Designing a minibinder for an exposed oily patch on Bcp

An exposed patch of oily side chains poses a chemical problem: a binder must shield it from water, fit its shape and still leave partners for the polar groups scattered across it. The patch here belongs to Bcp, a bacterial thioredoxin-dependent peroxiredoxin, and consists of a phenylalanine-rich helical stretch and the loop that follows. The binder is a helical protein of 71 residues. Nothing here comes from an experiment: all structures and all effects on binding are model predictions.

Target sequence: MKIKVGSKIENIELSTADGNIFKTSSLKNKRYLLTFYRFASCPLCNLRINEFVKRYDEFGENFTMVGIFHSSTKNLNHFTSHHKVPFILLADENYKYFKKYEVERSFFRFFISQVTLGPKIFFAMFKGFIPYRIKGHIEILPVDILVNEMGVVEKVKYGKDIGDHLSFDEIKNFSQKDS

Starting binder: GEDLELLLKLYEKYPEAFYKFYKERFKKTKDEEIREFYKKYGDFSDEVFKKLSKILIDAYIEYYKHVKKVN

The two are predicted to dock like this:
């Protein structure tokens, strides 16, 4: 079932890029962005993570991020360890949570994105985020979810293309809310 | 799927036009971050766009072959 505003997010249990088990239930009384990304070598996904790392100090004190990739743990570590993220990246190799939350897939939107997002894809590649190996579904569309301290979904965006996410400012403003 | 196969066939037939298309769109983009990047590092050669386009397309070809072979 797709995630809806006002619902309480269920626990997600997956391996981190480092091979440790992480449970989202451990984020008690904390605000977070939950993102379903795409495959681990995705240029646009890595460009976004790079921006988050670079600007992480702009977010609120009671905030973190959880990013989920369709990837093995080893492959996720390979393509993302260079970022040295101050937040959580998880591997959903078996597509368990992507399927559970009805993360969309569209080859048509993937094709259109090669035209409409071509400059941004090449920009990401110029910054070193080169997808020389693709393990995972190439046609995944991302999902961004803002979860409050009570575990309640305050905002959800099922992306309409391979780069369609919540804006940085939306996430920043959410991260700085006092409850 | 069929849309990825179409992309690969277009590259096979028109490889020169493919990377030049991306180069022209990159130069003419309205994205402020990309425009600042372009100003800082200047013009990139056709060879750079050609190499990156080839890397991307080769990755899509390898992906497509695996999807077709999955049984």
């Amino acid at each position: 079932m797709k995630i809806k505003v006002g619902s309480k997010i269920e626990n997600i249990e997956l391996s981190t890029a480092d091979g440790n088990i992480f449970k989202t239930s451990s984020l008690k009384n904390k605000r977070y962005l939950l993102t379903f990304y795409r495959f681990a070598s995705c240029p646009l996904c890595n460009l976004r993570i790079n921006e988050f790392v670079k600007r992480y100090d702009e977010f609120g004190e009671n905030f973190t991020m959880v990013g989920i990739f369709h990837s093995s743990t080893k492959n996720l570590n390979h393509f993302t360890s260079h970022h040295k993220v101050p937040f959580i990246l998880l591997a959903d190799e078996n597509y368990k949570y992507f399927k559970k939350y009805e993360v969309e897939r569209s080859f048509f939107r993937f094709f259109i994105s090669q035209v409409t997002l071509g400059p941004k894809i090449f920009f990401a590649m110029f910054k070193g985020f080169i997808p020389y190996r693709i393990k995972g579904h190439i046609e995944i569309l991302p999902v961004d979810i803002l979860v409050n301290e009570m575990g309640v979904v305050e905002k959800v965006k099922y992306g309409k293309d391979i780069g369609d996410h919540l804006s940085f400012d939306e996430i920043k403003n959410f991260s700085q809310k006092d409850s | 799927g069929e849309d990825l196969e179409l992309l690969l066939k277009l590259y096979e037939k028109y490889p020169e036009a493919f990377y030049k298309f991306y180069k022209e769109r990159f130069k003419k983009t309205k994205d402020e971050e990309i425009r600042e990047f372009y100003k800082k590092y200047g013009d990139f050669s056709d060879e750079v766009f050609k190499k990156l386009s080839k890397i991307l397309i080769d990755a899509y070809i390898e992906y497509y072959k695996h999807v077709k072979k999955v049984n």

Below, residues numbered above 100 are the target's, and all others are the binder's. At the outset, binder helices 2, 3 and 4 gather around target F122, F123 and F126. The far end of helix 4 meets the target loop at I134 and I138, and helix 1 reaches F111. Each mutant is made from the running best and compared with it, beginning with the starting binder.

Problem. What does F26Y do, adding a hydroxyl to a ring in helix 2?

Solution. The score is about level, and the starting binder remains the running best. F26 lies against target P119, F122, F123 and F126, and tyrosine keeps all but F122. Farther away, Y63 gains a contact with H137 but loses its hydrogen bond to the I138 backbone. The retained ring probably does most of the same work, and the hydroxyl finds no target partner.

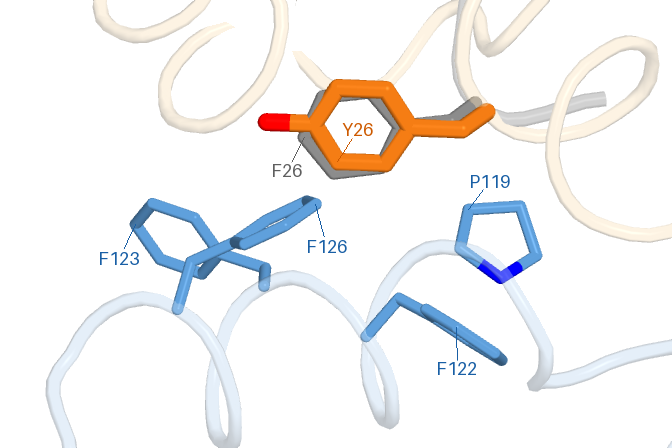
F26Y beside target P119, F122, F123 and F126, with the old side chain gray, the new one orange and target residues blue. In every panel, a dashed line is a polar contact in that particular model; the discussion ignores those that don't recur across predictions.

Problem. How does the design respond to F49S, a small polar replacement in helix 4?

Solution. The predicted loss is large, and the mutant is dropped. F49 rests against target F122 and F126, whereas serine makes no lasting contact. Binder F26 also loses F123 and F126, and R25 loses its hydrogen bond to the V115 backbone. This suggests that F49 both covers the target's rings and supports the neighboring binder surface.

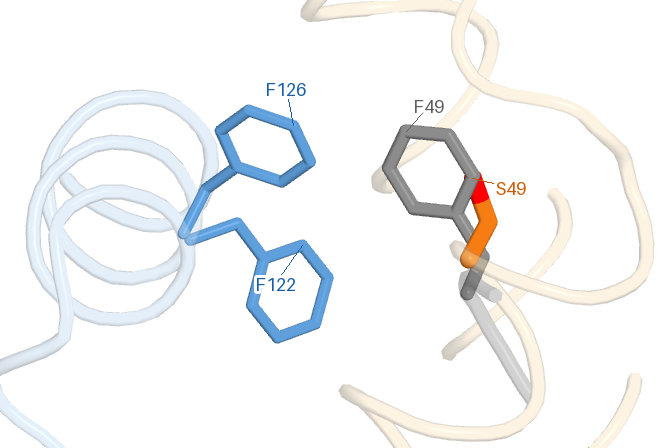
F49S with target F122 and F126.

Problem. What happens with F49L, which puts an oily, branched side chain at the same position?

Solution. This mutant is inferior by the score and is set aside, though it suffers less than the serine version. Leucine only grazes F122 and misses F126, which binder F26 also lets go. A new contact between S53 and F122 does not make up the difference. Oiliness seems to help, but leucine lacks the reach and flat face of a ring.

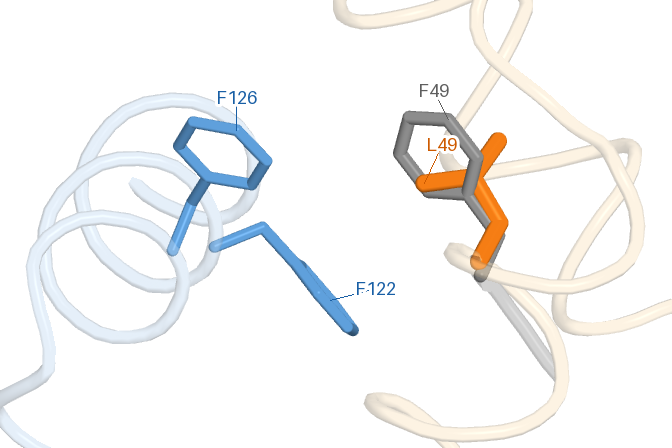
F49L alongside target F122 and F126.

Problem. How does G1K/F49V fare, with lysine at the N-terminus and valine in helix 4?

Solution. It is far inferior by the score and is not kept. Lysine, like glycine, merely brushes target F107. Valine hardly reaches F122 and loses F126, while F26 again separates from F123 and F126. The resemblance to the other F49 mutants points to valine as the likely cause, although the lysine's share cannot be separated out.

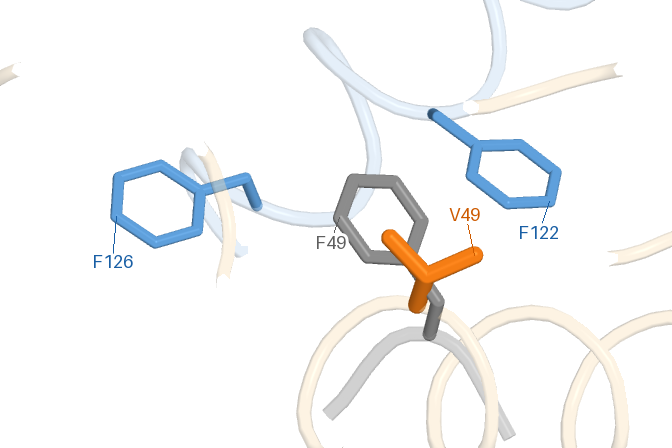
F49V near target F122 and F126.

Problem. What follows from R25Y/L56Q, an aromatic replacement in helix 2 and a polar one in helix 4?

Solution. A large predicted loss follows, leaving the running best unchanged. R25 touches target V115 and P119 and donates a hydrogen bond to the V115 backbone; tyrosine retains only P119. Q56 keeps the leucine's contact with M125 and adds P131, but brings an amide into oily surroundings. F26 loses F123 and F126 as well. Either the missing bond or the misplaced polarity could be responsible.

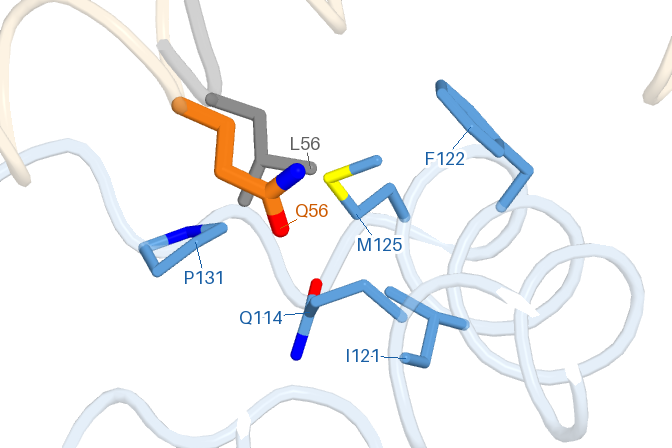
L56Q among target Q114, I121, F122, M125 and P131.

Problem. What is the effect of G1L, an oily side chain at the flexible N-terminus?

Solution. The score is essentially unmoved, so glycine stays. Leucine turns a glancing touch on target F107 into a real contact, and L4 reaches I138. However, Y60 loses I138 and Y63 loses its backbone hydrogen bond there. These changes may cancel, or a contact from a mobile chain end may simply be worth little.

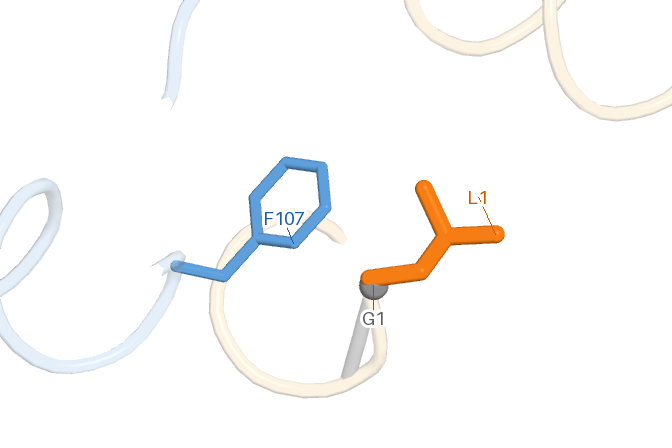
G1L next to target F107.

Problem. Where does V48T/L52A lead, making one helix 4 position more polar and another smaller?

Solution. It brings a predicted gain and becomes the running best. Threonine, similar in shape to valine, keeps the contact with target F126. Alanine still meets F122 and F126 but gives up the leucine's contact with M125, which I55 takes over as it leaves Y132. Less bulk may let helix 4 settle more comfortably against the target, but neither replacement is tested alone, so the credit belongs to the pair.

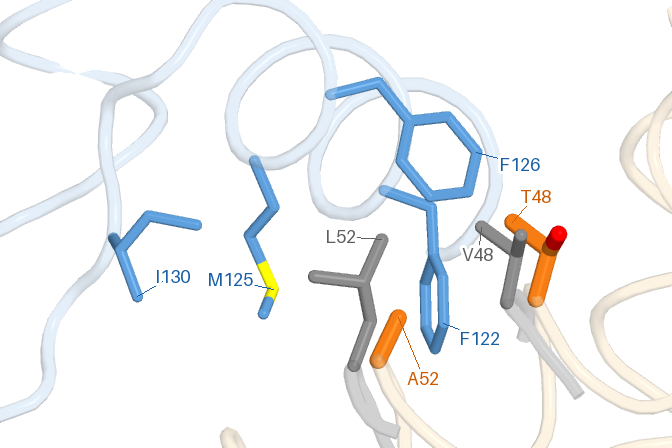
V48T/L52A with target F122, M125, F126 and I130.

Problem. What does Y22Q do, exchanging a helix 2 ring for a flexible amide?

Solution. The mutant is superior by the score, so Q22 joins T48 and A52 in the running best. Y22 hydrogen-bonds to the backbone of target Q114 and lies against Q114, G118 and F122. Glutamine preserves the bond and the F122 contact while shedding the others. Elsewhere, L56 gains F122 and I34 regains K120, though A52 loses F126. A slimmer donor may satisfy the backbone with less crowding, which would explain how a residue that touches less can do better.

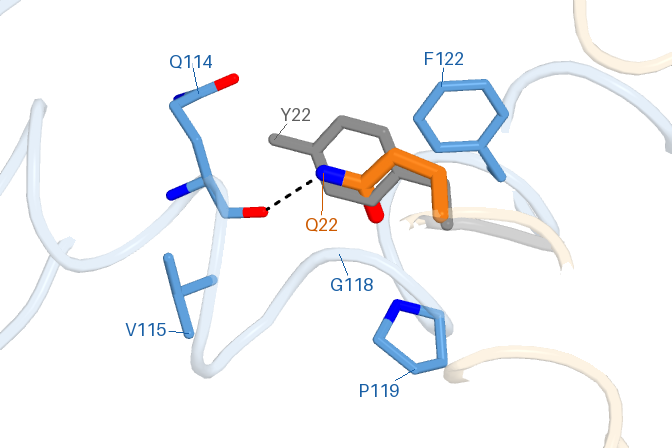
Y22Q beside target Q114, V115, G118, P119 and F122.

Problem. How does L7F, a larger oily residue in helix 1, compare?

Solution. It is roughly a tie, and leucine is retained. Phenylalanine keeps the contact with target F111 and adds Q114, while L4 reaches F107 and I34 loses K120. Leucine apparently covers this edge of the site well enough already.

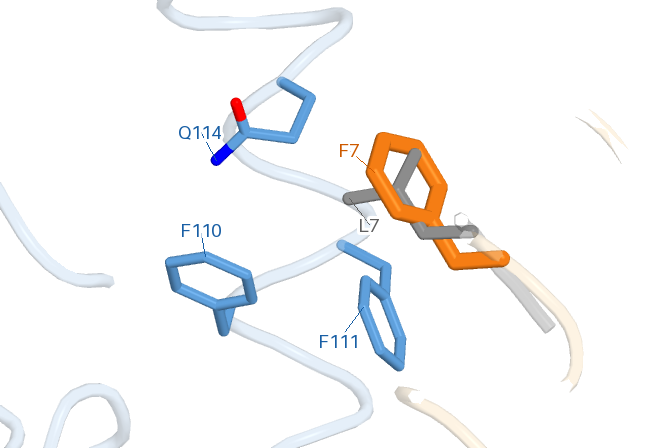
L7F near target F110, F111 and Q114.

Problem. What comes of F21L/Y60N, which replaces rings in helices 2 and 4?

Solution. The result is a large predicted loss, and both rings stay. In the running best F21 touches target V115, a contact leucine does not sustain. Y60 spans F110, Q114, I134 and I138 and hydrogen-bonds to Q114; asparagine loses the bond and only skims the three oily residues. Y60N probably matters more, since it removes a bridge between the target's helix and loop, but the pair does not prove this.

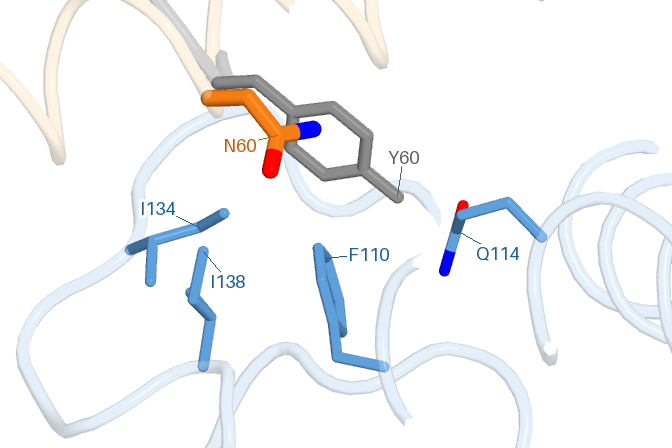
Y60N among target F110, Q114, I134 and I138.

Problem. What results from Y14N/F37Y, one replacement in a loop and one in helix 3?

Solution. There is no clear predicted change, and neither is carried forward. Position 14 makes no persistent target contact with either side chain. Y37 keeps the phenylalanine's contacts with target F123 and F126 but loses K127, and binder D31 forms a salt bridge with K120. As at position 26, keeping the ring seems to preserve the main interaction.

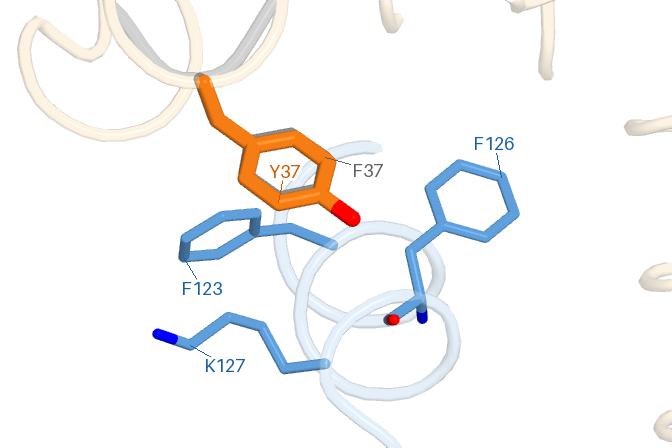
F37Y with target F123, F126 and K127.

Problem. How does G1D/F49M perform, with an acidic first residue and a long, flexible side chain in helix 4?

Solution. It is far inferior by the score and is discarded. Aspartate, like glycine, scarcely meets target F107. Methionine reaches both F122 and F126, just as phenylalanine does, so the contacts do not explain the size of the loss. A flexible chain may be a poor substitute for a rigid ring even when it touches the same partners, but the aspartate could also contribute.

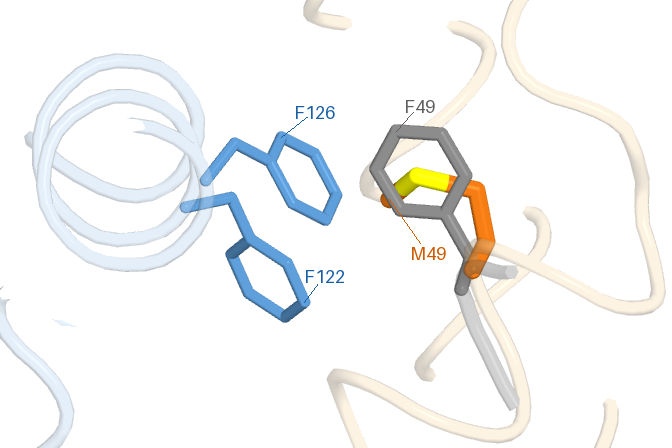
F49M beside target F122 and F126.

Problem. What happens when L7E/Y63F adds a charge to helix 1 and removes a hydroxyl from helix 4?

Solution. The mutant shows a predicted loss and is not adopted. E7 still touches target F111, now placing a carboxylate near an oily ring. F63 keeps I134 and I138 and adds H137, but cannot make the tyrosine's hydrogen bond to the I138 backbone. Both changes are plausible costs, and new contacts from L4 to F107 and F111 do not offset them.

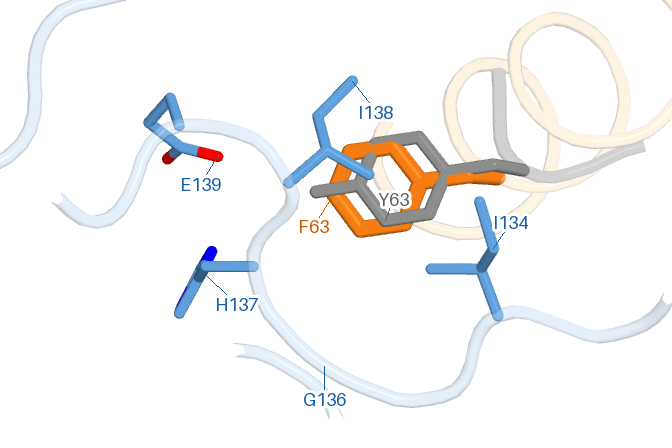
L7E/Y63F at position 63, with target I134, G136, H137, I138 and E139.

Problem. What is the outcome of F37L/Y63I, which puts branched aliphatic residues in helices 3 and 4?

Solution. It is far inferior by the score, and the running best stands. The model cannot place this mutant reliably, so its contacts are unknown. Before the change, F37 covers target F123, F126 and K127, while Y63 touches I134 and I138 and bonds to the loop's backbone. Weakening two widely separated anchors may leave the binder without a preferred orientation, though their individual shares are unresolved.

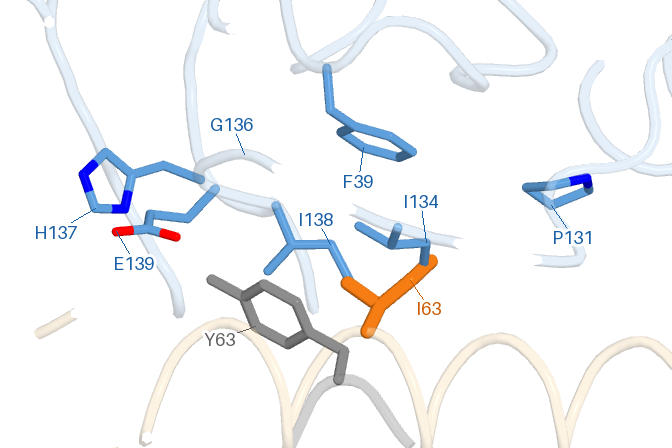
Y63I laid onto the earlier design's pose, near target P131, I134, H137, I138 and E139.

Problem. What does G1A/Y64D do, adding a methyl at the N-terminus and an acid late in helix 4?

Solution. It is superior by the score and becomes the running best. Alanine only brushes target F107, as glycine does, and neither residue at 64 holds a target contact. The differences lie elsewhere: L4 gains F107 and F110, A52 recovers F126, and I34 loses K120. An indirect shift in how the helices sit is possible, but the replaced residues' own contacts do not explain the gain, and neither can be singled out.

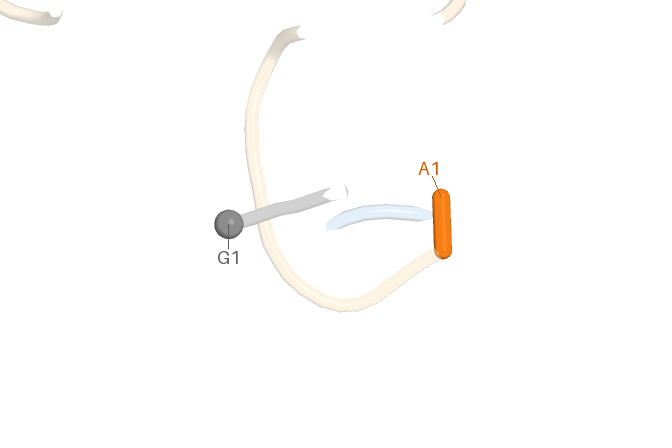
G1A, with the earlier binder laid onto the mutant's pose and no target residue close enough to draw.

That mutant is the best overall. It carries G1A/Y22Q/V48T/L52A/Y64D, is far superior to the starting binder by the score, and has a confidently predicted interface.

Final binder: AEDLELLLKLYEKYPEAFYKFQKERFKKTKDEEIREFYKKYGDFSDETFKKASKILIDAYIEYDKHVKKVN

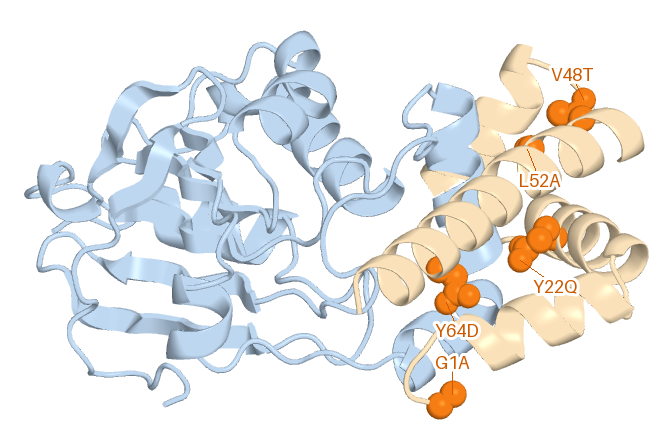
The whole final complex, with the target pale blue, the binder pale orange and side chains that differ from the start shown as orange spheres.

The predictions favor a binder that meets target F122, F123 and F126 with aromatic rings. Phenylalanine at 49 has the strongest support, since every mutant lacking it is inferior. At 26 and 37, tyrosine appears tolerated but offers no advantage. Around this core, the model prefers the compact pair T48 and A52, and glutamine over tyrosine as the backbone hydrogen-bond donor at 22.

On evidence from paired replacements, the predictions also favor keeping R25 for the V115 backbone, an oily L56 against M125, and tyrosines at 60 and 63, which cover I134 and I138 while bonding to Q114 and the I138 backbone. Leucines at 4 and 7 suffice for the F107, F110 and F111 edge, and A1 with D64 is favored for reasons that remain unclear. The changes to avoid are shrinking the anchoring rings at 37, 49, 60 and 63, and probably removing backbone hydrogen bonds or setting polar groups against oily ones. Adding bulk at the edge merely to touch more of the target brings no predicted gain.